The target is cytochrome c from Hyphomonadaceae.

Target sequence: MDNGMTPAEQVKAREAQFKKMGKAFKTISDQLKASEPDVAAIQAAAASVPVESAGLADWFPAGSGPESGVKTDALPAIWEQPDLFAEKIADFRAASDALATTAEGGDISAIGAAFGTTGGTCKSCHEKFREDD

Starting nanobody, with residues numbered sequentially along the chain: QVQLQESGGGLVEAGGSLRLSCLGSGLDPLLDRMGWFRQAPGKEREFVASIRWLSGRTNYADSVKGRFTISRDNAKNTVYLQMSSLKPEDTAVYYCAGIDLFREKVWGQGTQVTVSS

Here is the predicted structure of the unmutated complex.
């Protein structure tokens, strides 16, 4: 995303977006474990993920990686293998859309399955493109 | 609710071996990896080893490379730490941890390992 931001601003912006998604995922996970799930909370959280992640492909502009000197967990592979990165983004986007749609039905078992699928796309992407601890 | 229960600690002579187990229940769909940490008296808790839940890829602290092996048994929801060539400096409480996609950790209660000279 080349909107006049410095690399430090770009990294901070994408970290903030990932934190928003993380909060939504944590809400879903906690409610799926609850004895009396709050279905409305699950539905709201699931619906927010596609909206909050709509710009995901743009969060990693050239020059915002480790080469910038700014601390980031983003690995150089993002810019070295852009087709694979785009494929992982597409997998996540499709899974998160399906989760949002499934959540509208309120079936906790179906939501759990869709949530697991969505989490798997996150892990698959992170295997190649995110620095370990 | 996620719960982790360690077992297998005890007293062992230097040069000996010990196998720790960590049984998980209620594992979070966001679980990324499982790991072992340790804390000696008066010191900070330190990383020992981790294993990615799906891929099985492992990572080790330099101080234990070649002596410790982490593994998992998917059917039993259990992670193991095989410790060999133990030294008195390996004496610590060993904690199992579940680490999610956002690097938040859930801890077990710990198991004491004591290595005598």
């Amino acid at each position: 995303m080349d909107n006049g931001m410095t690399p430090a601003e770009q990294v901070k912006a994408r970290e903030a977006q990932f934190k928003k998604m993380g909060k939504a995922f944590k809400t879903i996970s906690d409610q799926l474990k609850a004895s009396e799930p709050d279905v409305a909370a699950i539905q709201a959280a699931a619906a927010s993920v596609p909206v909050e992640s709509a710009g995901l492909a743009d969060w990693f502009p050239a020059g915002s990686g480790p080469e910038s000197g700014v601390k980031t967990d983003a690995l150089p592979a993002i810019w070295e293998q852009p087709d694979l990165f785009a494929e992982k983004i597409a997998d996540f986007r499709a899974a998160s859309d399906a989760l949002a749609t499934t959540a509208e039905g309120g079936d906790i078992s179906a939501i759990g399955a869709a949530f697991g699928t969505t989490g798997g796309t996150c892990k698959s992407c992170h295997e190649k493109f995110r620095e370990d601890d | 609710q996620v719960q982790l229960q360690e077992s297998g600690g005890g007293l062992v002579e230097a040069g000996g071996s010990l196998r720790l187990s960590c049984l998980g229940s209620g594992l979070d769909p966001l679980l990324d990896r499982m790991g072992w940490f340790r804390q000696a008296p008066g010191k900070e808790r330190e990383f020992v080893a981790s294993i990615r839940w799906l891929s099985g890829r492992t990572n080790y602290a330099d101080s234990v490379k070649g002596r410790f092996t982490i593994s998992r048994d998917n059917a039993k929801n259990t992670v193991y730490l095989q410790m060999s060539s133990l030294k008195p400096e390996d004496t610590a409480v060993y904690y199992c941890a579940g680490i999610d996609l956002f690097r938040e950790k859930v801890w077990g209660q710990g198991t004491q390992v004591t290595v005598s000279s």

Every structure and outcome below is a computed prediction from a structure prediction model; none has been tested in the lab.

### Trial 1: R57K

Answer with up, down or flat: how does changing Arg57 to Lys, in the nanobody's CDR2, affect predicted binding against the incumbent, here the starting design?

Flat, by prediction, so the incumbent keeps Arg57. The arginine forms salt bridges with target Glu127 and Asp132, while Lys57 keeps only a slight contact with Asp132. The binder's Arg52 also loses its salt bridge with Glu127. Lysine preserves the positive charge facing these acids, which may be why the lost contacts cost so little.

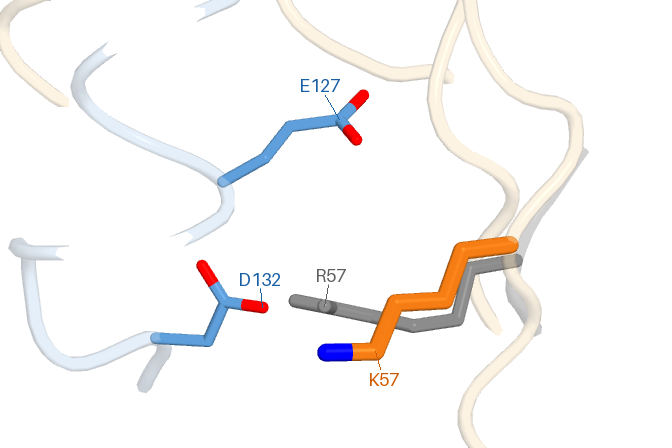
The R57K change in CDR2, with the old side chain in gray, the new one in orange, and target Glu127 and Asp132 in blue. In every panel, a dashed line is a polar contact in that particular model; the text follows the consensus of the predictions, so the two can differ.

### Trial 2: L30M, L31P

Is the L30M, L31P variant, with two neighboring changes in CDR1, worth synthesizing if the goal is a predicted gain in binding?

No, it is predicted to bind far worse, and the incumbent stands. In the incumbent, Leu30 packs against target Phe25 and Phe115, while Leu31 uses its backbone to hydrogen-bond with Lys123. The model can't place the variant reliably, so there are no new contacts to read. Proline restricts the backbone, the very part of residue 31 that bonds to the target, and that may hurt. The two changes can't be separated here.

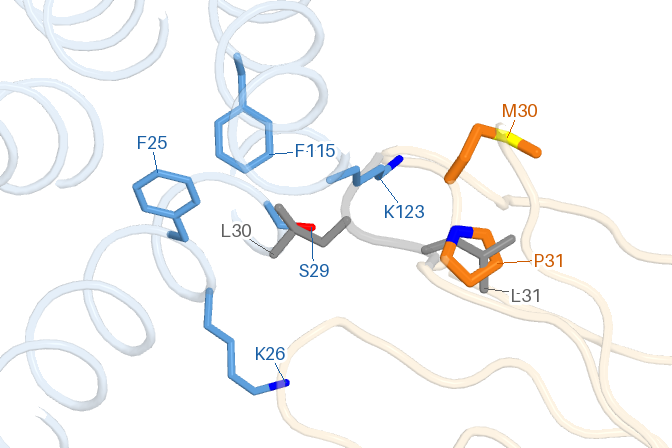
The L30M and L31P changes laid onto the earlier design's pose, with target Phe25, Lys26, Ser29, Phe115 and Lys123.

### Trial 3: L101W

Any predicted binding penalty from swapping Leu101, in CDR3, for Trp?

Yes, a large one is predicted, and the incumbent keeps its leucine. Leu101 packs against target Cys122 and Lys123, and its backbone hydrogen-bonds with Arg130. With Trp101, the model no longer settles on a dependable binding pose. Tryptophan is much bulkier than leucine, so a plausible reason is that this spot lacks room for it.

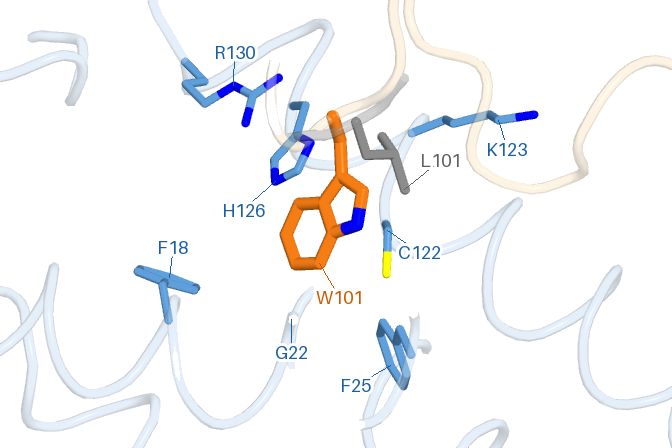
The L101W change in CDR3, with target Phe18, Gly22, Phe25, Cys122, Lys123, His126 and Arg130.

### Trial 4: R52S, F102L

Up, down or flat: what happens to predicted binding when Arg52 in CDR2 becomes Ser and Phe102 in CDR3 becomes Leu?

Up. The variant is predicted to bind better and becomes the incumbent, carrying both changes. Arg52 had salt bridges with target Glu127 and Asp132; Ser52 has just a hydrogen bond to Glu127. Phe102 packed on Gly22 and Phe25, whereas Leu102 packs on Gly22 and Lys26. Elsewhere, the binder's Arg33 picks up a salt bridge with Asp132, which may partly make up for the charge lost at position 52. Which change helps, or whether both do, remains open.

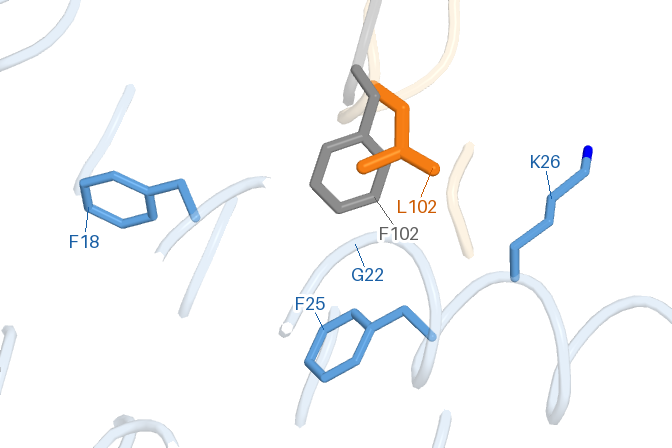
The F102L change in CDR3, with target Phe18, Gly22, Phe25 and Lys26.

### Trial 5: S55G

Is it worth making S55G, which strips a CDR2 serine down to glycine?

Yes, likely: binding is predicted to improve, and Gly55 joins the incumbent. Yet Ser55's hydrogen bond to target Glu127 disappears, leaving only a faint contact. The binder's Leu54 and Arg57 also lose contacts, with Lys123 and Glu127 respectively. In exchange, Pro29 now packs on Gly116, and Asp32 moves from an unfavorable closeness to Glu127 to packing and hydrogen bonding with His126. Relief of that clash between like charges may explain the gain.

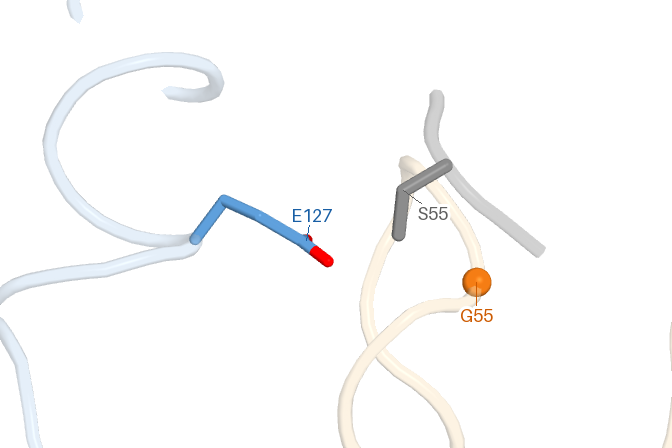
The S55G change in CDR2, with target Glu127.

### Trial 6: L102F, R103G

Does the incumbent pay any predicted penalty for taking Phe at 102 and Gly at 103, side by side in CDR3?

Yes, a heavy one by prediction, so both changes are dropped. Leu102 packs on target Gly22. Arg103 does more: it has a salt bridge with Asp73, a side-chain hydrogen bond to the backbone of Glu131, and packing against Asp133, despite sitting near the like-charged Arg130. The variant yields no trustworthy pose. Glycine has no charge to offer the target's acids, a likely problem, but the pair doesn't isolate it.

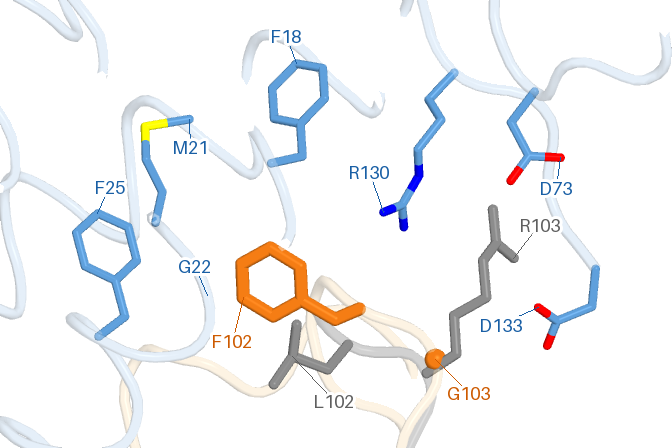
The L102F and R103G changes in CDR3, with target Phe18, Met21, Gly22, Phe25, Asp73, Arg130 and Asp133.

### Trial 7: D28V, P29S

How does predicted binding respond, up, down or flat, when Asp28 becomes Val and Pro29 becomes Ser in CDR1?

Down, and far down, according to the model; the incumbent is unchanged. Asp28 forms a salt bridge with target Lys33 and a hydrogen bond to Ser29. Pro29 packs on Phe115 and Gly116, and its backbone hydrogen-bonds with Lys123. With both changes made, the model can't place the binder with any assurance. Valine can't replace aspartate's negative charge opposite Lys33, which is one plausible cause, though serine's share is unknown.

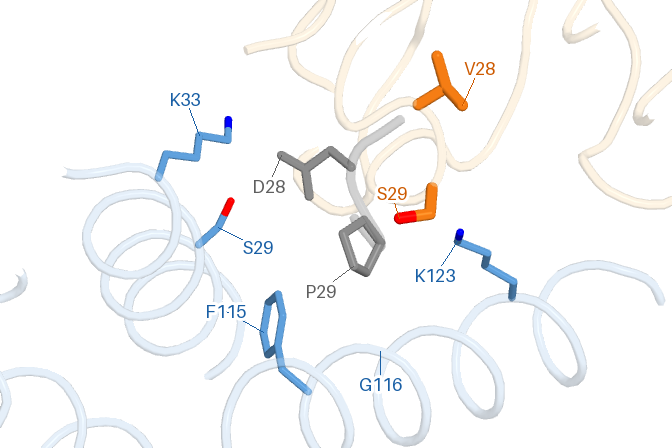
The D28V and P29S changes in CDR1, with target Ser29, Lys33, Phe115, Gly116 and Lys123.

### Trial 8: S52R

If the goal is better predicted binding, is it worth putting Arg back at position 52, now that Leu102 and Gly55 are in place?

No, the model predicts weaker binding, so Ser52 stays. This isn't for want of local contacts: Arg52 packs on target His126 and Glu127 and forms a salt bridge with Asp132. Leu54, Arg57 and Leu102 gain contacts too. But Asp32 loses both its packing and its hydrogen bond with His126, and Pro29 loses Gly116. Perhaps the larger arginine disturbs these neighbors, though the contacts alone don't settle it.

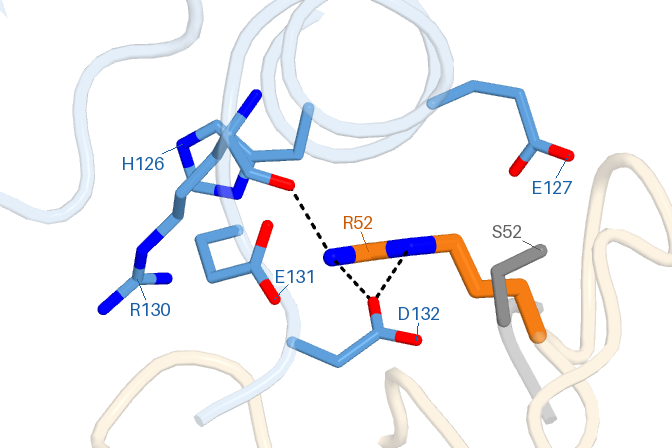
The S52R change in CDR2, with target His126, Glu127, Arg130, Glu131 and Asp132.

### Trial 9: L31S, L102I

Any predicted penalty for pairing L31S in CDR1 with L102I in CDR3?

Yes, a large one is predicted, and the incumbent keeps both leucines. At the changed positions, little seems different: Ser31 retains the backbone hydrogen bond to target Lys123, and Ile102 still packs on Gly22. The visible loss is elsewhere, where Asp32 gives up its packing and hydrogen bond with His126. That hardly accounts for so large a drop, and the two changes can't be told apart.

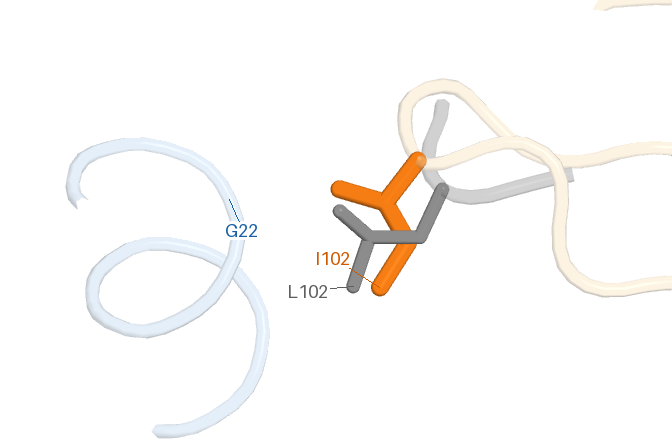
The L102I change in CDR3, with target Gly22.

### Trial 10: L30R, L101D

Up, down or flat: what do two charged residues do to predicted binding, Arg replacing Leu30 in CDR1 and Asp replacing Leu101 in CDR3?

Down, with a large predicted loss, so neither is adopted. Leu30 packs on target Phe25, Lys26, Ser29 and Phe115. Leu101 packs on Cys122, and its backbone hydrogen-bonds with Arg130. The variant has no pose the model trusts. Charged side chains are poor replacements for leucines in largely nonpolar packing, which may be the trouble, but the shares of blame stay unknown.

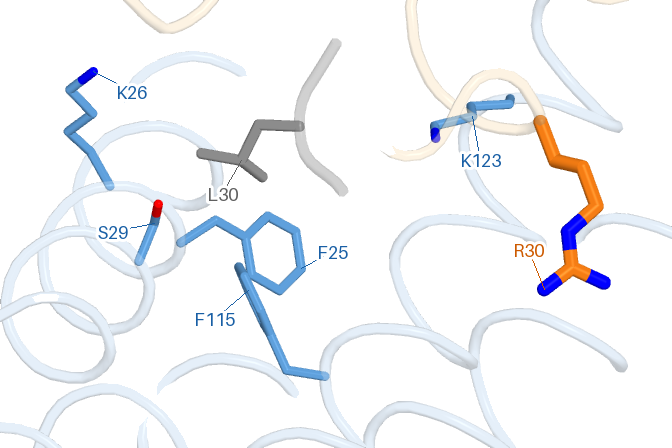
The L30R change laid onto the earlier design's pose, with target Phe25, Lys26, Ser29, Phe115 and Lys123.

### Trial 11: D32E

Is D32E, which lengthens an acidic side chain in CDR1, worth synthesizing in the hope of a predicted gain?

Probably not; predicted binding looks unchanged, and the incumbent keeps Asp32. Glu32 preserves the hydrogen bond and packing with target His126 and the salt bridge with Arg130, and adds packing on Lys123. Arg57 also gains a side-chain hydrogen bond to the backbone of Glu127. The negative charge is the same in both residues, which fits the flat result.

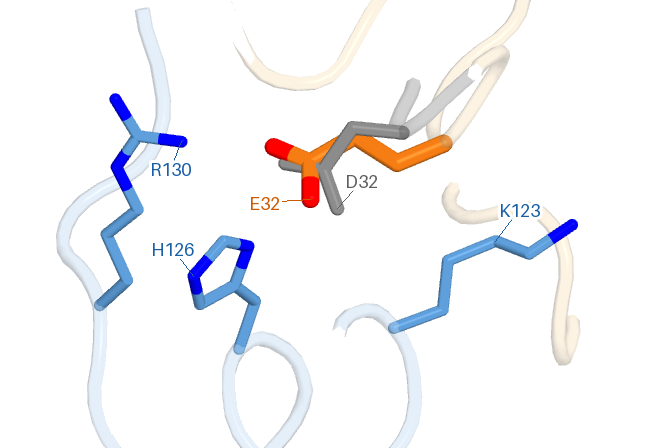
The D32E change in CDR1, with target Lys123, His126 and Arg130.

### Trial 12: D32E, S52H

What if the same D32E change comes together with S52H in CDR2: any predicted binding penalty?

None; it's a predicted bonus, and the variant becomes the incumbent with Glu32 and His52. Glu32 makes the same contacts as in the previous trial. Ser52 had one hydrogen bond, to target Glu127; His52 bonds with both Glu127 and Asp132 and packs on Glu127. Arg33 gains a salt bridge with Asp133, and Leu54 packs on Lys123, while Asp28 and Pro29 lose some contacts. Since D32E alone is flat, histidine's larger polar side chain probably matters, alone or in combination with Glu32.

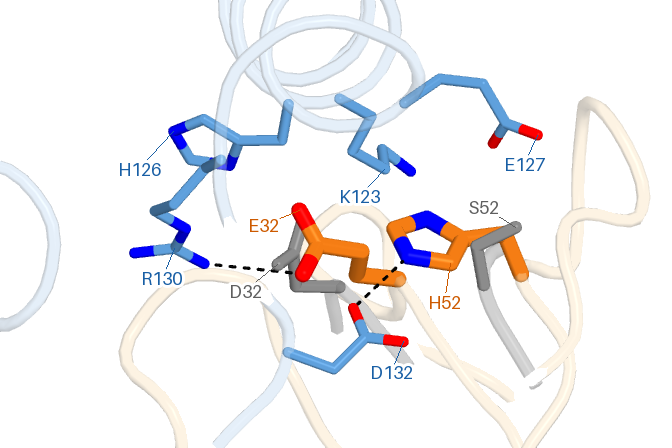
The D32E and S52H changes, with target Lys123, His126, Glu127, Arg130 and Asp132.

### Trial 13: G55S, R57F

Up, down or flat: where does predicted binding go when Gly55 returns to Ser and Arg57 becomes Phe, both in CDR2?

Down, by a large predicted margin; the incumbent holds. Ser55 recovers a hydrogen bond to target Glu127. Arg57, however, has a salt bridge with Asp132, packing on Glu127, and hydrogen bonds involving Glu127 and Arg130, and Phe57 keeps no lasting contact at all. Phenylalanine has no positive charge for the nearby acids, a likely part of the loss, although G55S may contribute.

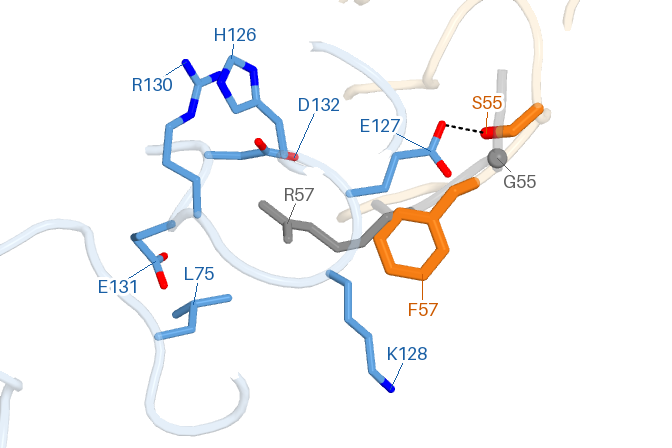
The G55S and R57F changes in CDR2, with target Leu75, His126, Glu127, Lys128, Arg130, Glu131 and Asp132.

### Trial 14: E32D, R103G

Would you synthesize a variant that returns Glu32 to Asp in CDR1 and changes Arg103 to Gly in CDR3?

Not on this forecast: it is predicted to bind far worse, and the incumbent remains. Asp32 retains only weak contact with target Lys123, His126 and Arg130. Gly103 holds nothing steadily, giving up the salt bridge with Asp73, the hydrogen bond to the backbone of Glu131 and the packing on Asp133. Losing arginine's charge and reach is a reasonable suspect, but again R103G comes with a partner.

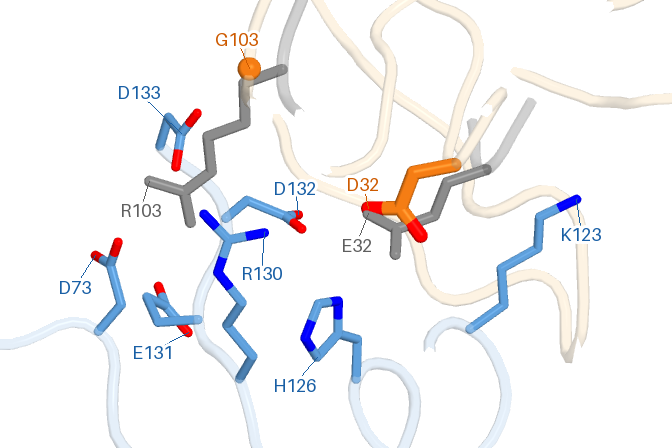
The E32D and R103G changes, with target Asp73, Lys123, His126, Arg130, Glu131, Asp132 and Asp133.

### Trial 15: L30G, R57D

Any predicted penalty from cutting Leu30 in CDR1 down to Gly while turning Arg57 in CDR2 into Asp?

Yes, a large one by prediction, and neither change is kept. Leu30 packs on target Ser29 and Phe115, and Arg57 anchors to Glu127, Arg130 and Asp132. The model finds no reliable pose for the variant. Asp57 would set a negative charge near Glu127 and Asp132, where repulsion is expected, but the loss of Leu30's side chain could matter as well.

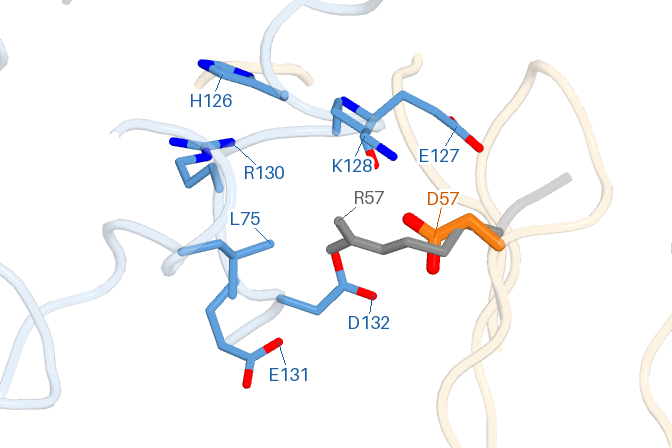
The R57D change laid onto the earlier design's pose, with target Leu75, His126, Glu127, Lys128, Arg130, Glu131 and Asp132.

### The best design

The overall best is the D32E, S52H variant, which also carries S55G and F102L. It is predicted to bind far better than the starting design.

Final sequence: QVQLQESGGGLVEAGGSLRLSCLGSGLDPLLERMGWFRQAPGKEREFVASIHWLGGRTNYADSVKGRFTISRDNAKNTVYLQMSSLKPEDTAVYYCAGIDLLREKVWGQGTQVTVSS

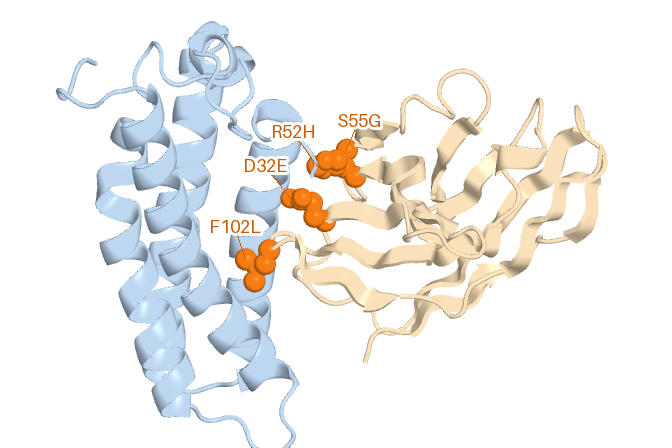
The whole final complex, with the target in pale blue, the binder in pale orange, and the side chains that differ from the start as orange spheres.

### What this target wants from a binder

The predictions favor matching charge around a leucine core. Leu101 is the clearest case: Trp alone is predicted to be far worse, and Asp fails in a pair. Leucines at 30, 31 and 102 also look worth keeping, though every predicted failure there involves a second change, and Phe102 is tolerated in the starting design.

The target's acidic stretch, which includes Glu127, Glu131, Asp132 and Asp133, favors positive charge at the right places. Position 57 accepts Arg or Lys, while Phe and Asp appear only in failing pairs. Arg103 seems important, since both pairs containing R103G fail in the model. Position 52 is different: Arg is predicted to be worse than Ser there, and His looks best, although it arrives with Glu32.

Negative charge suits position 32, where Asp and Glu perform alike in the one direct comparison, and probably position 28, facing Lys33. Pro29 was only changed along with Asp28, so its own value is unclear. At 55, the predictions favor small Gly over Ser. What to avoid, then, is bulk at 101, Arg at 52 and, more tentatively, lost or reversed charge at 57 and lost charge at 103.